Side-chain requirements for a nanobody against a HigA family antidote protein

The site on this target, an addiction module antidote protein of the HigA family, mixes nonpolar helical side chains with acidic residues and exposed loop backbone. A binder has to cover the greasy surface without leaving the polar groups short of hydrogen-bond partners.

Target sequence: MLMTKRKPATVAEILVEEFMMPMGLTQAALAEAMGVQRKHVNELCNDRRSVTAATALILARVFGNSPDFWLNVQRRSDLWNAMHSPKERSRIERAKPLKNAA

Starting nanobody (VHH) sequence: EVQLVESGGGLVKPGGSLRLSCAASGFTVSEYPMAWFRQAPGKEREFVSAILNGVLTSYADSVKGRFTISRDNAKNSLYLQMNSLRAEDTAVYYCAAKFPSDSPSFLKGFSVWGQGTLVTVSS

Folding the sequences together gives this model.
Amino acid sequence: MLMTKRKPATVAEILVEEFMMPMGLTQAALAEAMGVQRKHVNELCNDRRSVTAATALILARVFGNSPDFWLNVQRRSDLWNAMHSPKERSRIERAKPLKNAA
Amino acid sequence: EVQLVESGGGLVKPGGSLRLSCAASGFTVSEYPMAWFRQAPGKEREFVSAILNGVLTSYADSVKGRFTISRDNAKNSLYLQMNSLRAEDTAVYYCAAKFPSDSPSFLKGFSVWGQGTLVTVSS
Repeated sequence: MLMTKRKPATVAEILVEEFMMPMGLTQAALAEAMGVQRKHVNELCNDRRSVTAATALILARVFGNSPDFWLNVQRRSDLWNAMHSPKERSRIERAKPLKNAA
Repeated sequence: EVQLVESGGGLVKPGGSLRLSCAASGFTVSEYPMAWFRQAPGKEREFVSAILNGVLTSYADSVKGRFTISRDNAKNSLYLQMNSLRAEDTAVYYCAAKFPSDSPSFLKGFSVWGQGTLVTVSS
């Protein structure tokens, strides 16, 4: 399975580069607005924490995104990573398509 | 009908102050991110200030400490208090609102805009 598409941006990249940096928004200020610990925001910004449904809705409320925006960013990144993972290649390739499902 | 109408622009001397107003209709200003942008002649529109989630404010570096964004929920209005004005602040100032969207950029996701109000800082 070979993909020629560009790697999609991660949640961390979008959060930092497209939302926080252009506004001059600190991790501490974002954590306060979200009602979470600063560590939680730090982990999101450094790609060390997945976005849960609750966190995605909180981020969407803070930034004025559609309710599913952050999960969609994560989903696209996660699928791309899995499709291009040497670790997962043989496991994915062993799966067999069902024949002509009716 | 959703509308934003700016007012309060004018001519002011360097070092002076001016307060811009933005009256909103068709939606409640406290429910959405609101922002001020500006565009000087021959330049790109640039971010000035935003107010999110009621308590979170943000400012471009060029205006920090001189400008203050605020909101009056009873009047459904957004304000920009501009102090210590400089010639570089001369621009058309726009009020904008961010309705929920799939835009991958905060600054490019603003969908409702006013017509603008001109601020001229000159001797």

All structures are computer models, and every effect on binding is predicted from them rather than measured. Numbering runs sequentially along each chain, not by an antibody scheme, and residues belong to the binder unless assigned to the target. Each step is compared with the baseline, the best design up to that point.

Step 1. S58N/S103P, in CDR2 and CDR3 respectively, ranks lower than the starting design. Like serine, N58 hydrogen-bonds to the backbone of target M23, and it also reaches target L25. P103 stays peripheral, but S101 loses its backbone hydrogen bond with target S66 while D102 gains contacts with target S66 and F69. Proline may reshape the loop, although either swap could be responsible.

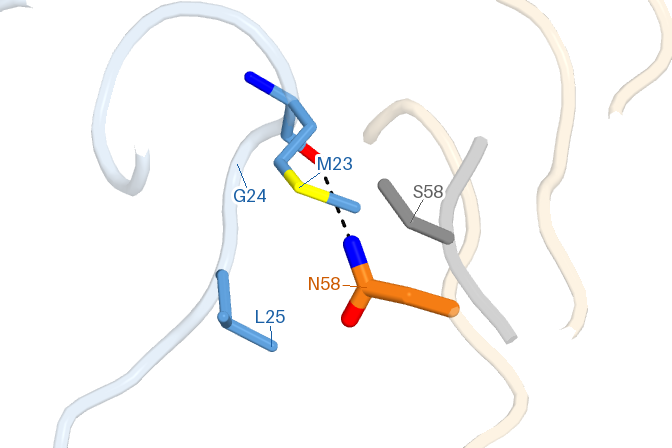
S58N is shown with the old side chain in gray, the new one in orange, and target M23, G24 and L25 in blue. Only one of the repeated predictions is pictured each time, with dashes for its possible hydrogen bonds; only those that persist from model to model count as bonds in the text.

Step 2. S58Y is expected to reduce affinity. The small serine lies against target M23 and bonds to its backbone, whereas the tyrosine variant cannot be placed reliably. There may be too little room for a ring.

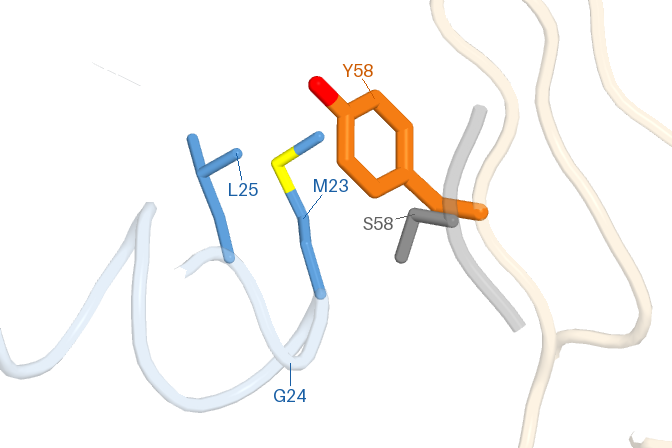
S58Y is shown beside target M23, G24 and L25.

Step 3. With N53V/K98N, in CDR2 and CDR3, computed binding goes down. Valine cannot replace the hydrogen bond from N53 to the backbone of target A33. The shorter N98 gives up lysine's packing against target F63 and its bond to the backbone of target G64. Either loss could account for the decline.

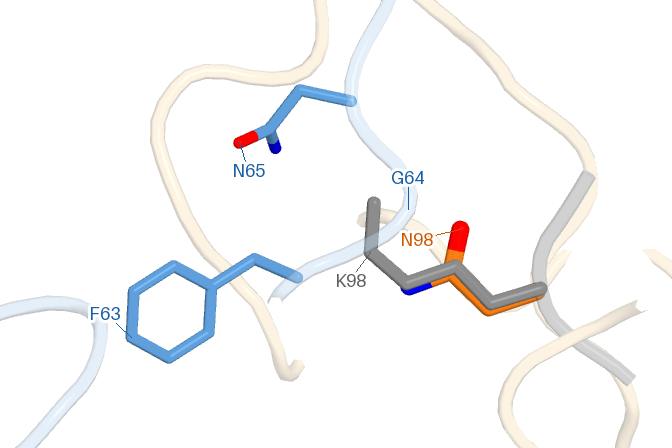
K98N is shown near target F63, G64 and N65.

Step 4. For P100T/F106L, both in CDR3, predicted binding is weaker. P100 only skirts target G64, N65 and S66, but the F106 ring nestles among target F19, M23 and F63. Losing that ring is a plausible cause, though the variant has no dependable modelled position to confirm it.

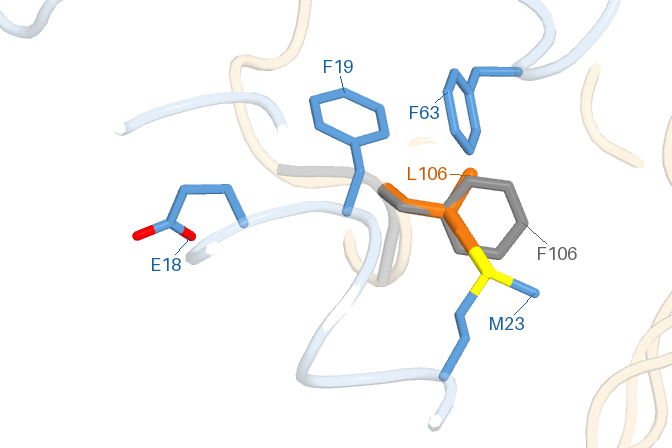
F106L is shown with target E18, F19, M23 and F63.

Step 5. L52V, in CDR2, ranks about level with the baseline and is not kept. Leucine rests on target M23 and F63, while valine meets target V62 instead. One nonpolar contact may compensate for the others.

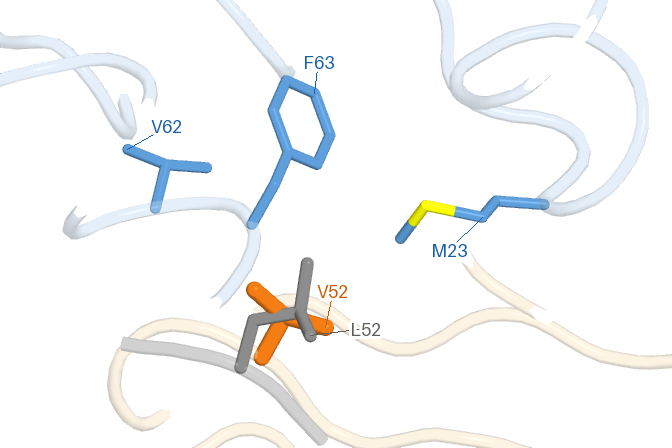
L52V is shown with target M23, V62 and F63.

Step 6. P104N, in CDR3, leaves computed binding essentially unchanged. Asparagine settles against target I14 and F69, which proline only grazes. The cost of partly burying an amide may offset the closer fit, and proline stays.

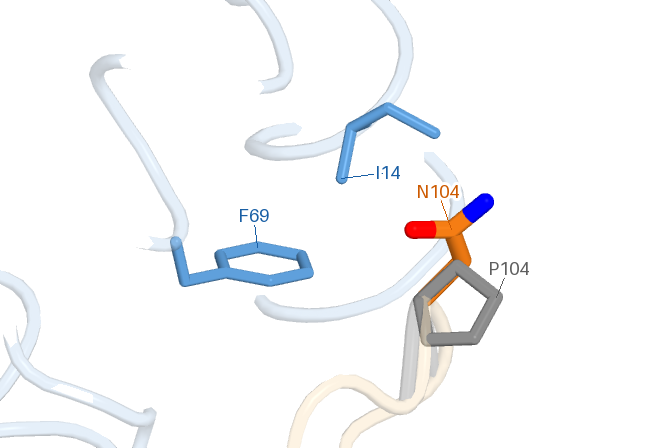
P104N is shown beside target I14 and F69.

Step 7. L52M/K98Q ranks lower. Both original residues lean on target F63, and K98 also bonds to the backbone of target G64. The swaps introduce a more flexible nonpolar chain and remove a positive charge, but the resulting model is too uncertain to show which contacts suffer.

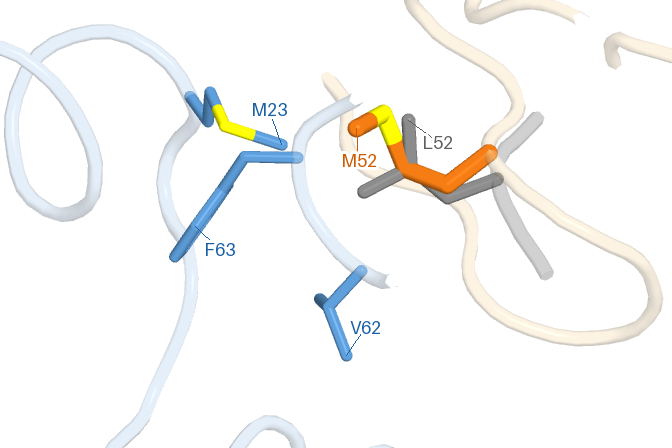
L52M is shown near target M23, V62 and F63.

Step 8. S58G is expected to enhance affinity and is carried into the new baseline. Glycine gives up serine's packing and hydrogen bond with target M23, but neighbouring Y59 now forms a backbone-to-backbone bond with that residue. Removing the side chain probably lets the main chains approach, consistent with the lower ranks of the variants carrying asparagine or tyrosine here.

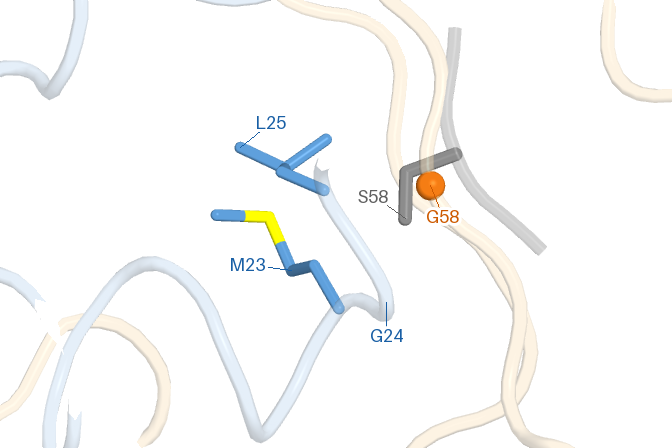
S58G is shown beside target M23, G24 and L25.

Step 9. A50V/S103G, in CDR2 and CDR3, makes little difference to predicted binding, so the baseline stands. V50 and L107 gain packing against target M23 as L52 loses it, and P33 leaves target G64. Near G103, which remains peripheral, S101 loses its bond with target S66 while D102 gains contacts with target S66 and F69. The changes appear to cancel.

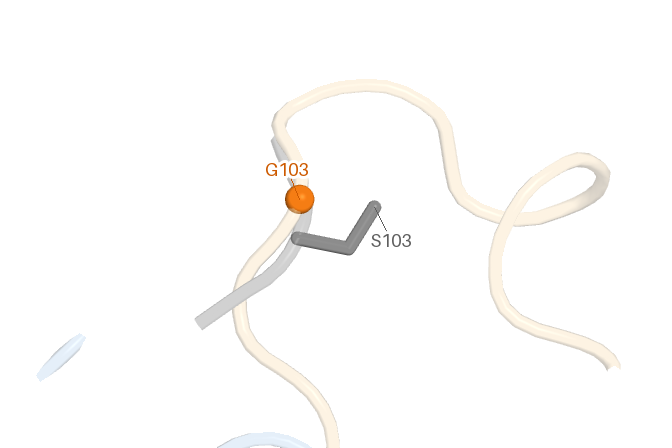
S103G is shown with no target residue close enough to draw.

Step 10. With L52I, computed binding goes down. Isoleucine keeps contact with target M23 but trades target F63 for V62, while K98 gains a bond to the backbone of target F63. Valine also leaves that ring in step 5 without penalty, so the contacts do not explain this result.

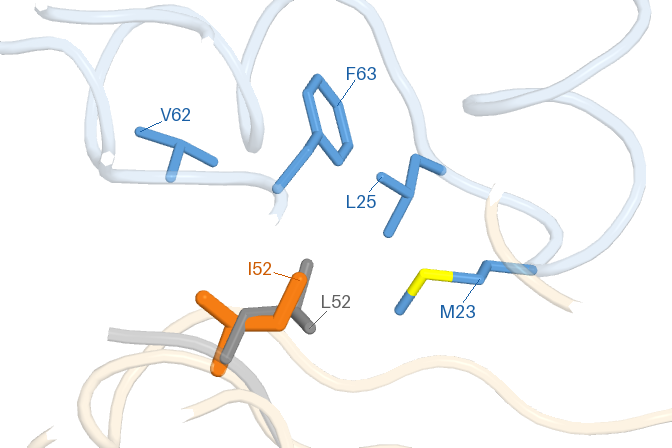
L52I is shown among target M23, L25, V62 and F63.

Step 11. S105N, in CDR3, gives weaker predicted binding. Serine lightly brushes target E18 and F19, whereas asparagine hydrogen-bonds to that glutamate. The contacts alone do not account for the decline, though the new bond may not repay the cost of displacing water from a carboxylate.

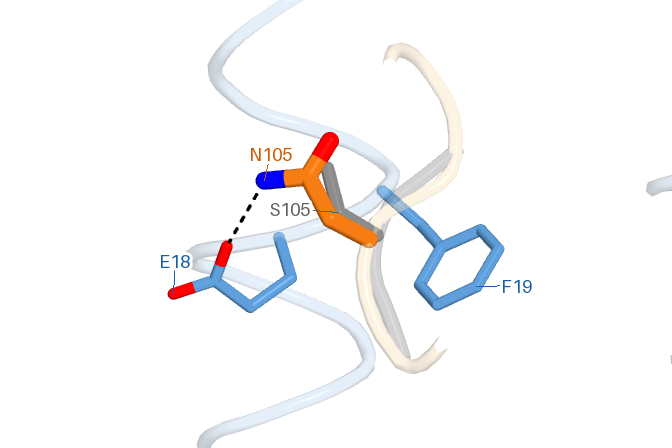
S105N is shown next to target E18 and F19.

Step 12. P104T/F106L ranks far lower. T104 gains packing against target F69, as does A50 against target M23. L106 keeps the backbone bond with target E18 and contact with target F19 and M23, but no longer reaches target F63, and K98 loses its bond to target G64. Leucine probably underfills the hydrophobic patch, although threonine may contribute to the loss.

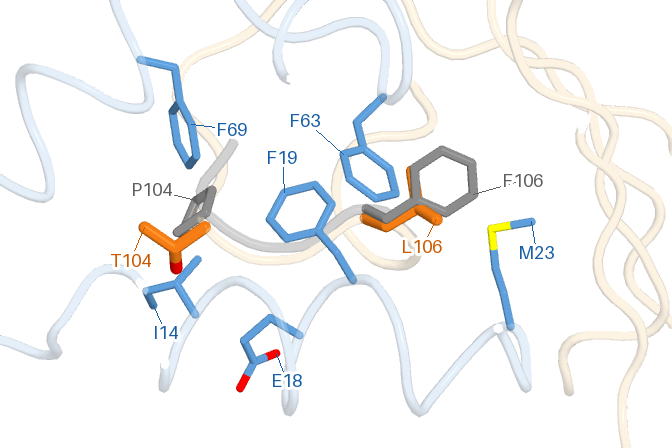
P104T/F106L is shown with target I14, E18, F19, M23, F63 and F69.

Step 13. A50V/L52N is expected to reduce affinity sharply. V50 meets target M23, but N52 loses leucine's packing against target M23 and F63, and L56 slips off target A29. Since A50V is tolerated in the pairing of step 9, the polar amide in a nonpolar setting is the likelier cause.

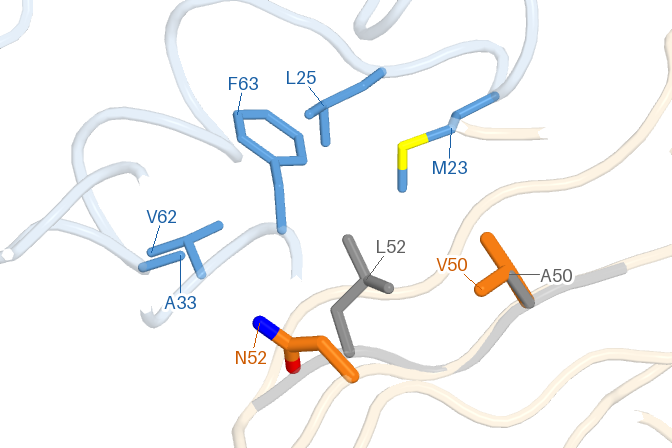
A50V/L52N is shown with target M23, L25, A33, V62 and F63.

Step 14. For L56Y/P100E, in CDR2 and CDR3, predicted binding is much weaker. Tyrosine keeps contact with target A33 but leaves target L25 and A29 for E32. E100 finds no lasting partner and adds negative charge near an acidic site. F106 also loses target F63, and K98 its bond to target G64. New packing by S101 and S105 apparently fails to compensate, and neither swap can be singled out.

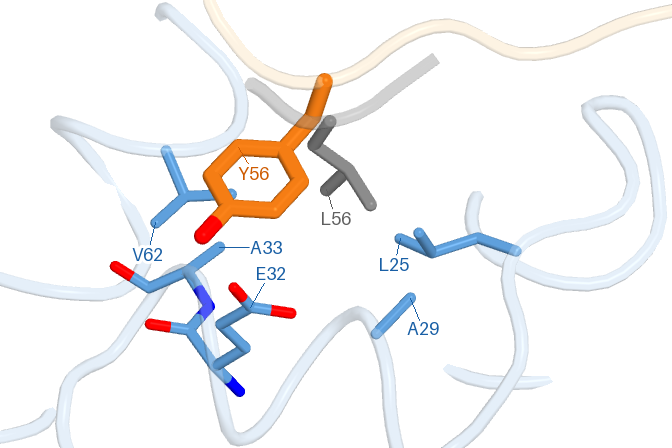
L56Y is shown near target L25, A29, E32, A33 and V62.

Step 15. With G54S/S103H, in CDR2 and CDR3, computed binding goes up, and both swaps join the baseline. Position 54 has no steady contact before or after, and H103 only skims target F19 and F69. The gains lie elsewhere: V55 now rests against target E32 and A33, and K98 adds a bond to the backbone of target F63. One or both swaps may act indirectly through loop shape.

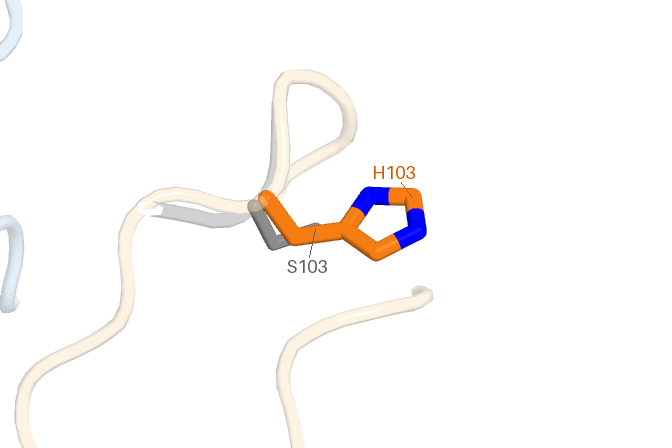
S103H is shown with no target residue near enough to include.

Step 16. F106V ranks far lower. Valine retains the backbone bond with target E18 and packing against target F19 and M23, but falls short of target F63. K98 loses its bonds to target F63 and G64, and S105 its bond to target E18. This isolated swap suggests that the ring both fills the patch and steadies the surrounding polar contacts, in keeping with the two leucine variants.

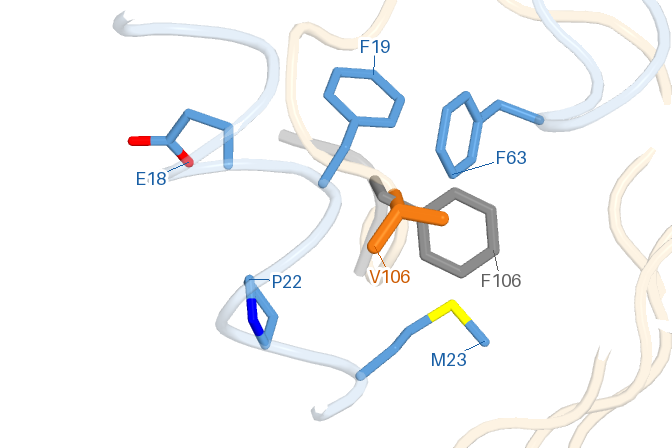
F106V is shown with target E18, F19, P22, M23 and F63.

The best design overall carries G54S/S58G/S103H. It ranks far higher than the start, and its interface is predicted with moderate confidence.

Final sequence: EVQLVESGGGLVKPGGSLRLSCAASGFTVSEYPMAWFRQAPGKEREFVSAILNSVLTGYADSVKGRFTISRDNAKNSLYLQMNSLRAEDTAVYYCAAKFPSDHPSFLKGFSVWGQGTLVTVSS

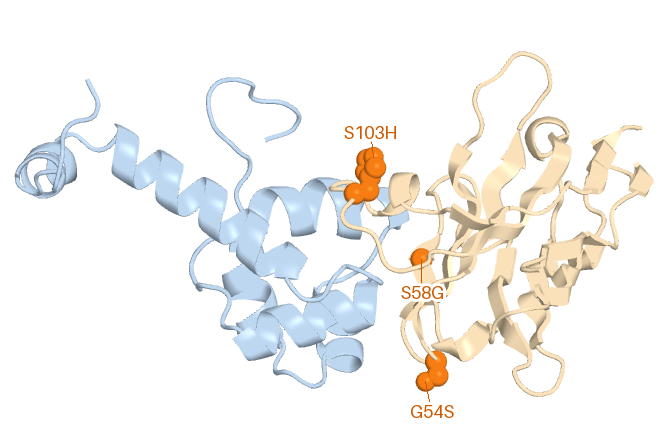
The final complex is shown with the target in pale blue, the binder in pale orange, and side chains that differ from the start as orange spheres.

The predictions favor a binder that covers the target's nonpolar surface and pairs with the backbone around it. An aromatic F106 spans target F19, M23 and F63, with L107 alongside on target P22. In CDR2, L52 covers target M23, V62 and F63, L56 covers target L25, A29, L30 and A33, and V55 extends the contact to target E32. Position 52 appears to need a nonpolar side chain of suitable shape, since valine is tolerated but isoleucine ranks lower.

For the polar contacts, the models favor glycine at 58, which lets Y59 pair with target M23, and a long lysine at 98 to reach the backbone of target F63 and G64. S101 and D102 bond to target S66, and a small serine at 105 suits target E18. S54 and H103 are supported only as a pair. The changes to avoid are smaller aliphatic residues at 106, bulk at 58 and asparagine at 105. On the less certain evidence of paired swaps, the predictions also disfavor a polar residue at 52, a shorter neutral one at 98, and tyrosine at 56 together with glutamate at 100.